# Antibody Fv design against a YokE-like PH domain-containing protein

Target sequence: MAQLEANLQGDFDEILRELDQTIVNGSASAAIEGESDFYLGDCVCAVRVYERYSMVGGNRLSLSLTLLQAGSQIKLSAITAGGSQAMFFKLNTFGEESFLDVIRATVQKYQV

Starting Fv, numbered sequentially along each chain: VH: EVQLVQSGAEVKKPGASVKVSCKASGYITTGSLIYWVRQAPGQGLEWIGEIGLKFGITNFNEKFKSRATLTVDTSTSTAYLELSSLRSEDTAVYYCARMDSDIYWGQGTLVTVSS VL: DIQMTQSPSSLSASVGDRVTITCKASQNVKKFLAWFQQKPGKAPKGLIRSANVLQSGVPSRFSGSGSGTDFTLTISSLQPEDFATYYCQQLEDLPWTFGQGTKVEIK

All structures and binding outcomes described here are computed, not measured.

## Round 1

Heavy-chain G31D is expected to help and is carried forward. In CDR-H1, Gly31 only grazes target Met55, whereas Asp31 forms a salt bridge with target Arg52 and a hydrogen bond to target Ser98. Pairing a carboxylate with this arginine probably explains the gain.

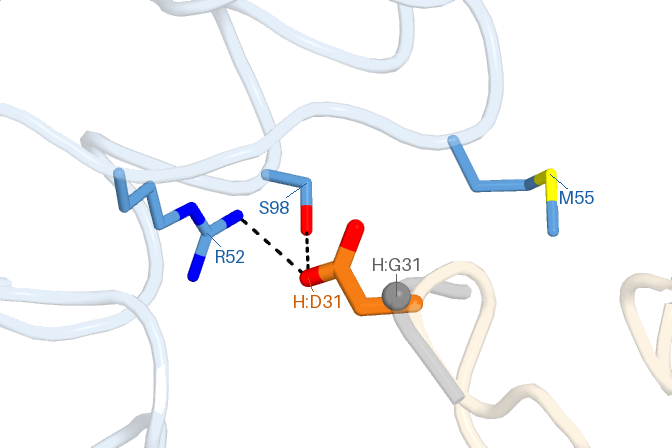
Heavy-chain G31D (old side chain gray, new orange) with target Arg52, Met55 and Ser98 (blue). Only one of the repeated predictions is pictured each time, with dashes for its possible hydrogen bonds; the description keeps to bonds found in a majority of the models.

## Round 2

With heavy-chain I57V/S101G/I103L and light-chain S50R, the modelled interface deteriorates sharply, and the parent sequence stays. In the parent, heavy-chain Ile57 contacts target Met55 and Val56, Ile103 contacts target Ala28, and light-chain Ser50 hydrogen-bonds to the backbone of target Ala28 and Ala30. Arginine may be too bulky there, but no reliable pose emerges and no mutation is isolated.

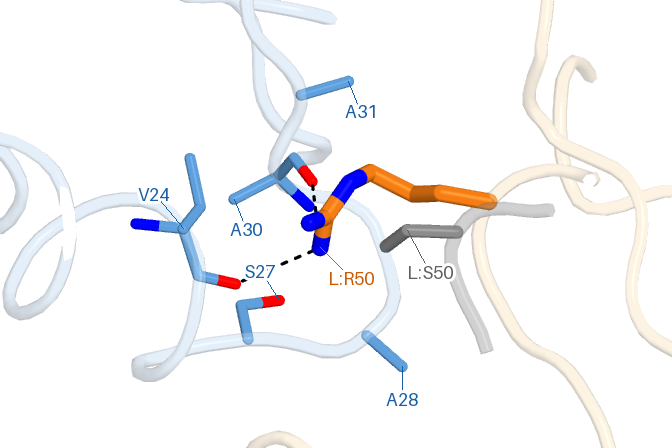
Light-chain S50R with target Val24, Ser27, Ala28, Ala30 and Ala31.

## Round 3

Light-chain F32Y leaves predicted binding about the same and is not retained. In CDR-L1, Phe32 lies against target Ser29 to Ala31, Glu33, Glu51 and Arg60. Tyrosine adds hydrogen bonds to both glutamates, perhaps only repaying the cost of shedding water from these polar groups.

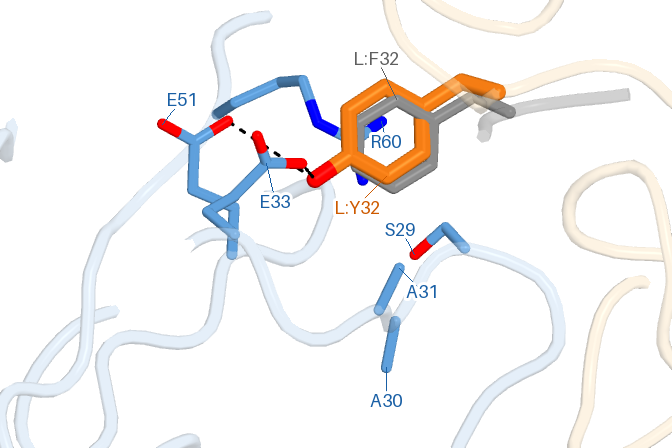
Light-chain F32Y with target Ser29, Ala30, Ala31, Glu33, Glu51 and Arg60.

## Round 4

Heavy-chain L33F is predicted to stabilize the complex and joins the parent sequence. Both leucine and phenylalanine at this CDR-H1 position rest against target Tyr53 and Met55. The partners are unchanged, so the broader aromatic ring presumably covers this hydrophobic patch more fully.

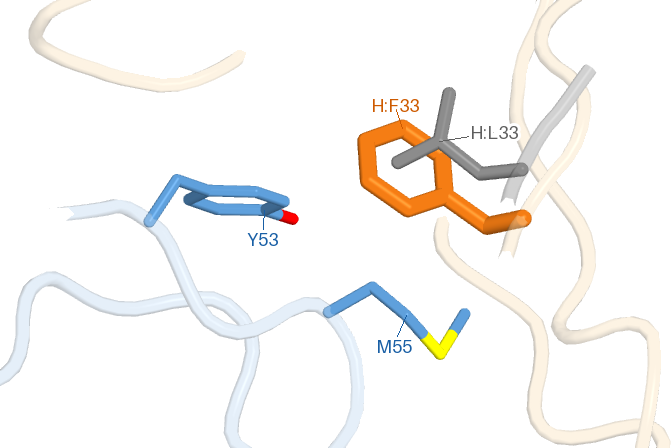
Heavy-chain L33F with target Tyr53 and Met55.

## Round 5

The predicted effect of light-chain R49I/E92V is negative, and both mutations are dropped. Framework Arg49 hydrogen-bonds to target Asn25 and the backbone of Val24 and Ser27; isoleucine keeps only its contact with target Ala28. In CDR-L3, Val92 removes a like charge near target Glu51 but replaces a salt bridge to target Arg60 with simple packing. Either polar loss could contribute.

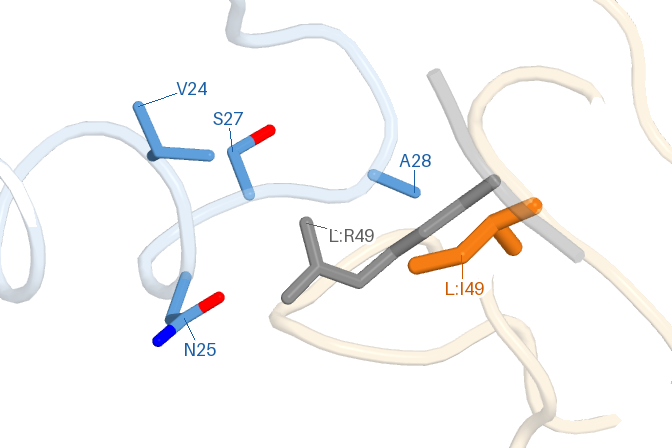
Light-chain R49I with target Val24, Asn25, Ser27 and Ala28.

## Round 6

Reverting with heavy-chain D31G makes predicted binding much weaker, so aspartate stays. In this parent, Asp31 pairs with target Arg52 and hydrogen-bonds to target Ser54 and the backbone of Met55 and Val56. The variant cannot be placed confidently, although the starting design also has glycine, suggesting that the interface now depends on this network.

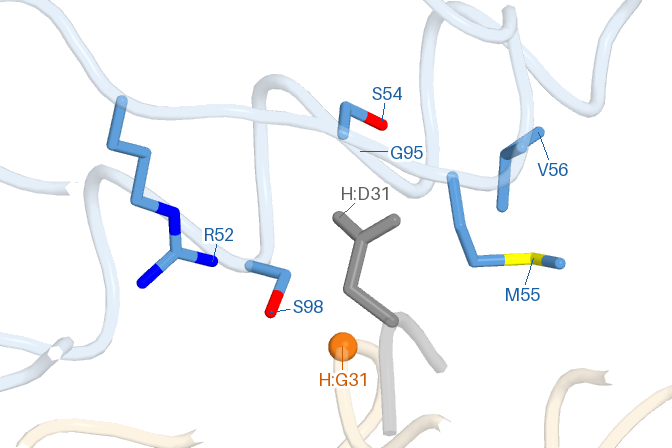
Heavy-chain D31G, superimposed on the parent's pose, with target Arg52, Ser54, Met55 and Val56.

## Round 7

Heavy-chain S101D is expected to hurt considerably and is discarded. Ser101 in CDR-H3 only skims target Asn25 to Ala28, and the variant has no dependable pose. This stretch offers no positive side chain, so a larger, charged residue may be poorly accommodated.

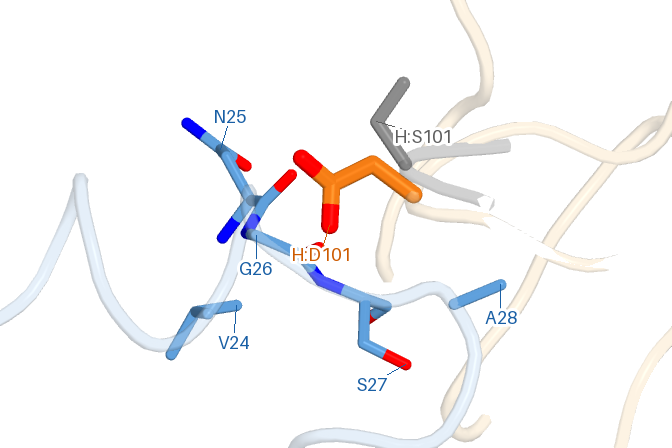
Heavy-chain S101D, superimposed on the parent's pose, with target Val24 to Ala28.

## Round 8

Heavy-chain D31M/I57F/D100L with light-chain L94G is predicted to destabilize the complex severely, and the parent sequence stands. The mutations remove the Asp31 carboxylate, enlarge the CDR-H2 residue touching target Met55, Val56 and Leu91, alter a CDR-H3 residue backbone-bonded to target Ala28, and delete light-chain Leu94's side chain beside target Tyr53. No trustworthy pose results. Losing Asp31 could suffice, given round 6, but the effects cannot be separated.

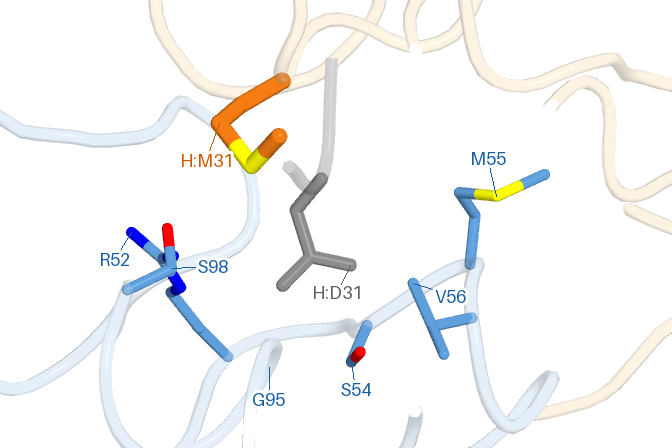
Heavy-chain D31M, superimposed on the parent's pose, with target Arg52, Ser54, Met55 and Val56.

## Round 9

Heavy-chain S101G has an essentially neutral predicted effect and is not adopted. Unlike the loosely contacting serine, glycine forms backbone hydrogen bonds with target Gly26 and Ala28. Heavy-chain Met99 takes over Asp100's backbone bond to target Ala28 but loses its packing on Ala28 and Ser29, so gains and losses may cancel.

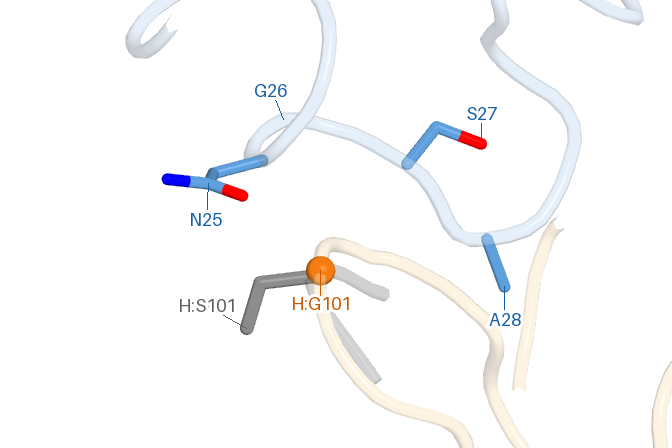
Heavy-chain S101G with target Asn25 to Ala28.

## Round 10

For heavy-chain D100T/S101T with light-chain R49G/V53T, predicted binding is far weaker, and nothing is kept. All four positions face target Val24 to Ala28. Glycine cannot supply light-chain Arg49's side-chain hydrogen bonds, and branched threonines may restrict CDR-H3. With the pose uncertain, neither explanation can be singled out.

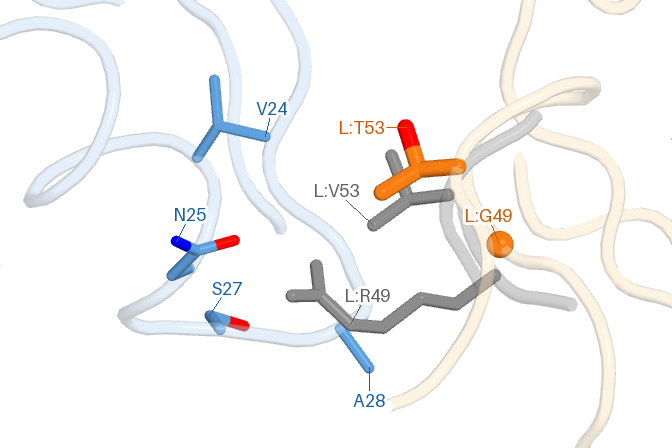
Light-chain R49G/V53T, superimposed on the parent's pose, with target Val24, Asn25, Ser27 and Ala28.

## Round 11

The modelled interface improves with heavy-chain T30N/S101G, which becomes the parent sequence. Gly101 again bonds to the backbone of target Gly26 and Ala28, while heavy-chain Met99 and Asn59 gain hydrogen bonds to target Ser27 and Tyr53, respectively. Because S101G alone is neutral, T30N seems to matter, at least in this combination. Its own contacts do not explain why: Thr30 touches target Phe94, whereas Asn30 has no persistent partner.

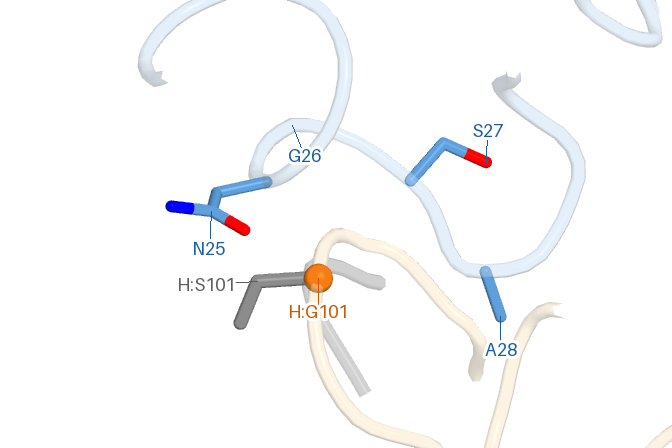
Heavy-chain S101G with target Asn25 to Ala28.

## Round 12

Heavy-chain D31G/F33H has a strongly negative predicted effect and is rejected. It removes the carboxylate that pairs with target Arg52 and substitutes a smaller, more polar ring for the one against target Tyr53 and Met55. No credible pose is obtained. D31G alone behaves similarly in round 6, so histidine's contribution is unknown.

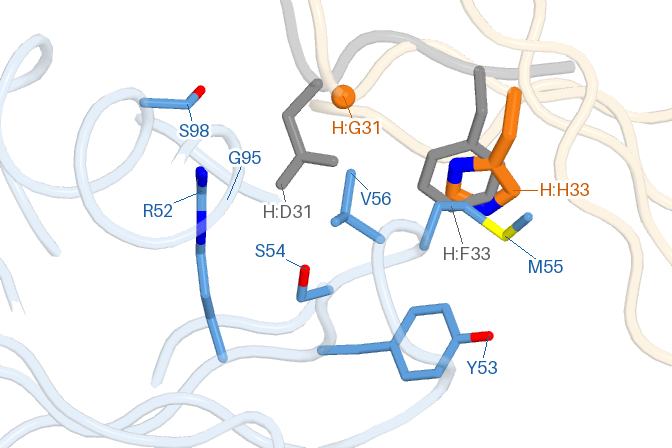
Heavy-chain D31G/F33H with target Arg52 to Val56.

## Round 13

Light-chain K31Q leaves the modelled complex about as stable as before, and lysine remains. In CDR-L1, Lys31 brushes target Ala31 and Ile32; glutamine packs against the former and hydrogen-bonds to the backbone of the latter. These added contacts apparently contribute little.

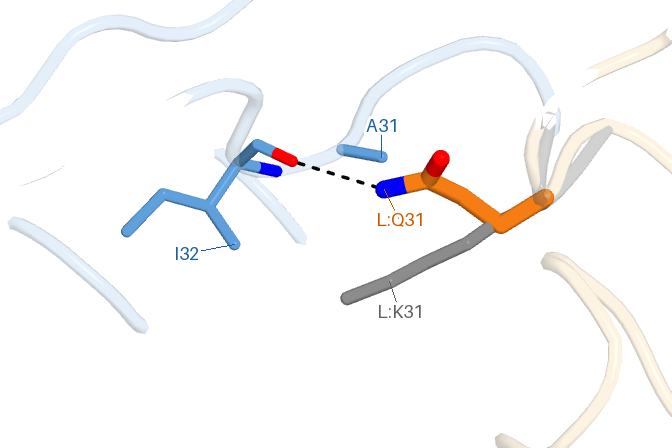
Light-chain K31Q with target Ala31 and Ile32.

## Round 14

Heavy-chain D31L greatly weakens predicted binding, yields no reliable pose and is set aside. Leucine resembles aspartate in shape but cannot form its salt bridge with target Arg52 or its hydrogen bond to target Ser54. Together with the glycine reversion, this suggests that the site needs polar chemistry more than bulk.

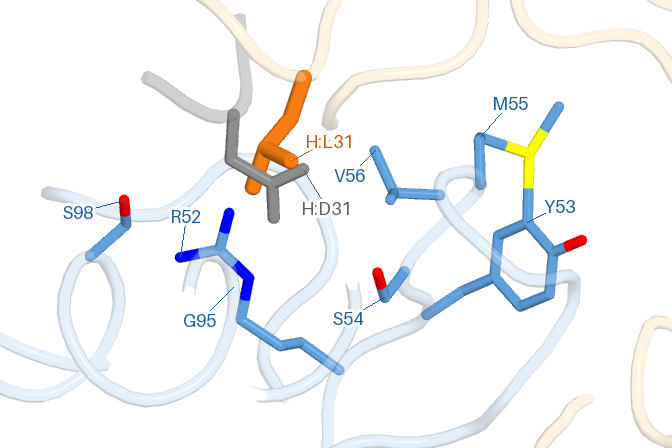
Heavy-chain D31L with target Arg52 to Val56.

## Round 15

Heavy-chain I51V/K54T with light-chain F32I/E92L is expected to help, and all four mutations are carried forward. The two CDR-H2 positions have little target contact before or after. Light-chain Ile32 keeps only target Ser29 and Ala31 as partners, while Leu92 packs against target Arg60 and removes a negative charge near target Glu51. Light-chain Lys30 gains a salt bridge to target Glu33, although Ser50 loses its bonds to the target backbone.

Better charge complementarity may contribute, but no mutation is isolated. Round 5 also removes light-chain Glu92 yet fares worse, possibly because Arg49 is lost with it.

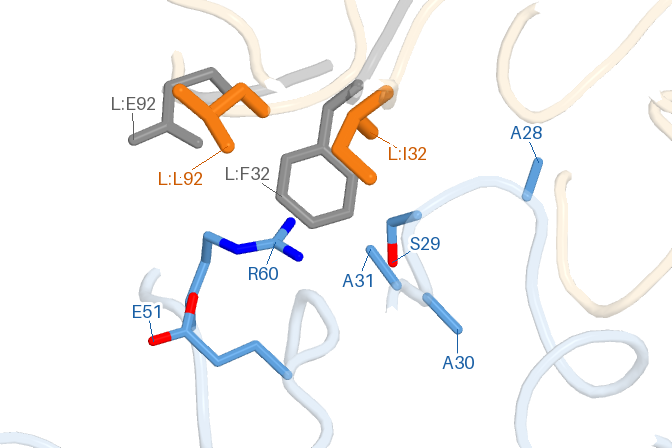
Light-chain F32I/E92L with target Ala28 to Ala31, Glu51 and Arg60.

## Round 16

Predicted binding is essentially unchanged by heavy-chain T29R, so the parent sequence is kept. Thr29 in CDR-H1 scarcely reaches target Ser98. Arginine hydrogen-bonds to the backbone of target Gly26 but brings a positive charge near target Arg52, and heavy-chain Asp31 loses its bonds to target Ser54 and Met55. These effects may offset one another.

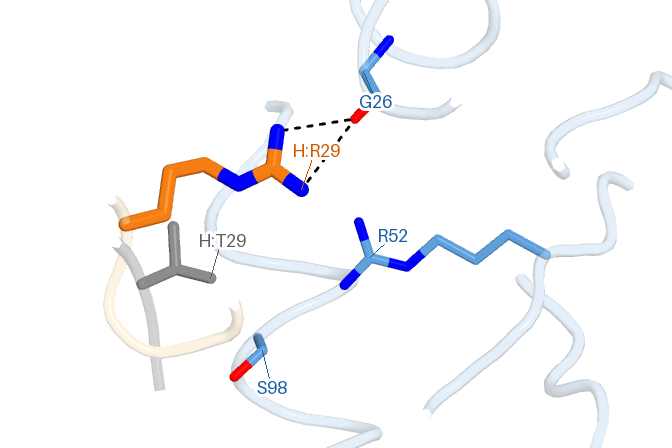
Heavy-chain T29R with target Gly26, Arg52 and Ser98.

## Round 17

With heavy-chain F33A, the modelled interface deteriorates, and phenylalanine is retained. Alanine still touches target Met55 but no longer reaches Tyr53, and heavy-chain Gly101 loses its backbone bond to target Gly26. As in round 4, fuller coverage of the hydrophobic patch appears beneficial.

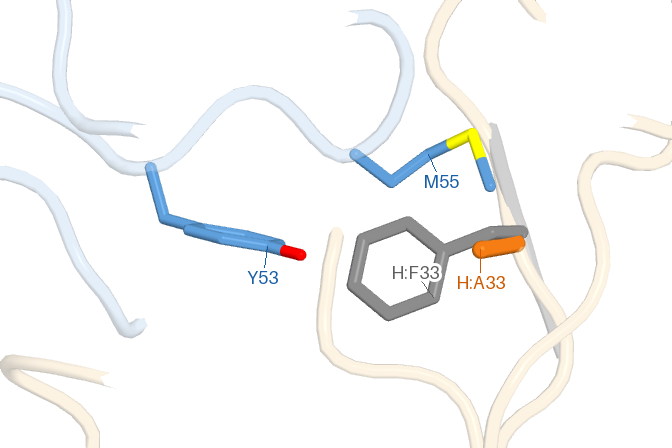
Heavy-chain F33A with target Tyr53 and Met55.

## Final design and target preferences

The best design comes from round 15 and carries heavy-chain T30N/G31D/L33F/I51V/K54T/S101G and light-chain F32I/E92L. Its predicted binding is much stronger than that of the starting design, with moderate confidence in the modelled interface.

Final sequence: VH: EVQLVQSGAEVKKPGASVKVSCKASGYITNDSFIYWVRQAPGQGLEWIGEVGLTFGITNFNEKFKSRATLTVDTSTSTAYLELSSLRSEDTAVYYCARMDGDIYWGQGTLVTVSS VL: DIQMTQSPSSLSASVGDRVTITCKASQNVKKILAWFQQKPGKAPKGLIRSANVLQSGVPSRFSGSGSGTDFTLTISSLQPEDFATYYCQQLLDLPWTFGQGTKVEIK

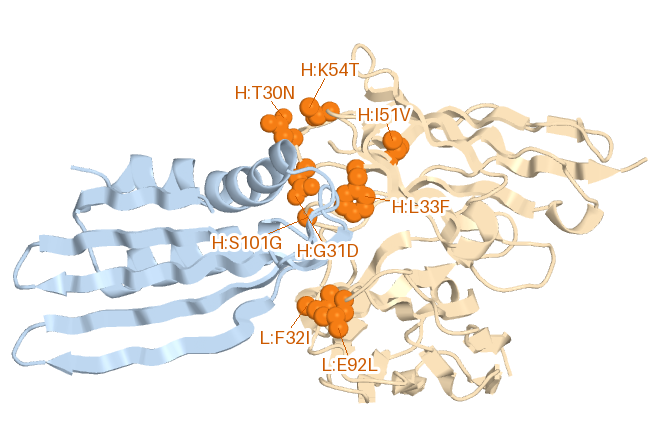
The final complex, with the target pale blue, the binder pale orange and side chains differing from the start as orange spheres.

The predictions most clearly favor aspartate at heavy-chain 31, facing target Arg52 and Ser54, and a large hydrophobic ring at heavy-chain 33, covering target Tyr53 and Met55. Heavy-chain Glu50 and Asn59 add hydrogen bonds around that patch. Heavy-chain Ile57 and light-chain Leu94 and Trp96 extend its packing, and heavy-chain Phe55 meets target Phe94, although none of these is tested individually.

Along target Val24 to Ala28, the models favor hydrogen bonding, supplied by light-chain Arg49 and the CDR-H3 backbone, with a small, uncharged residue at heavy-chain 101. Near target Glu33, Glu51 and Arg60, the best design pairs a positive light-chain Lys30 with aliphatic residues at light-chain 32 and 92, though the evidence comes from combined mutations.

The predictions argue against glycine or leucine at heavy-chain 31, alanine at 33, aspartate at 101 and, more tentatively, loss of light-chain Arg49. Extra hydrogen bonds from light-chain 31 or 32 or heavy-chain 29 bring no predicted benefit on their own.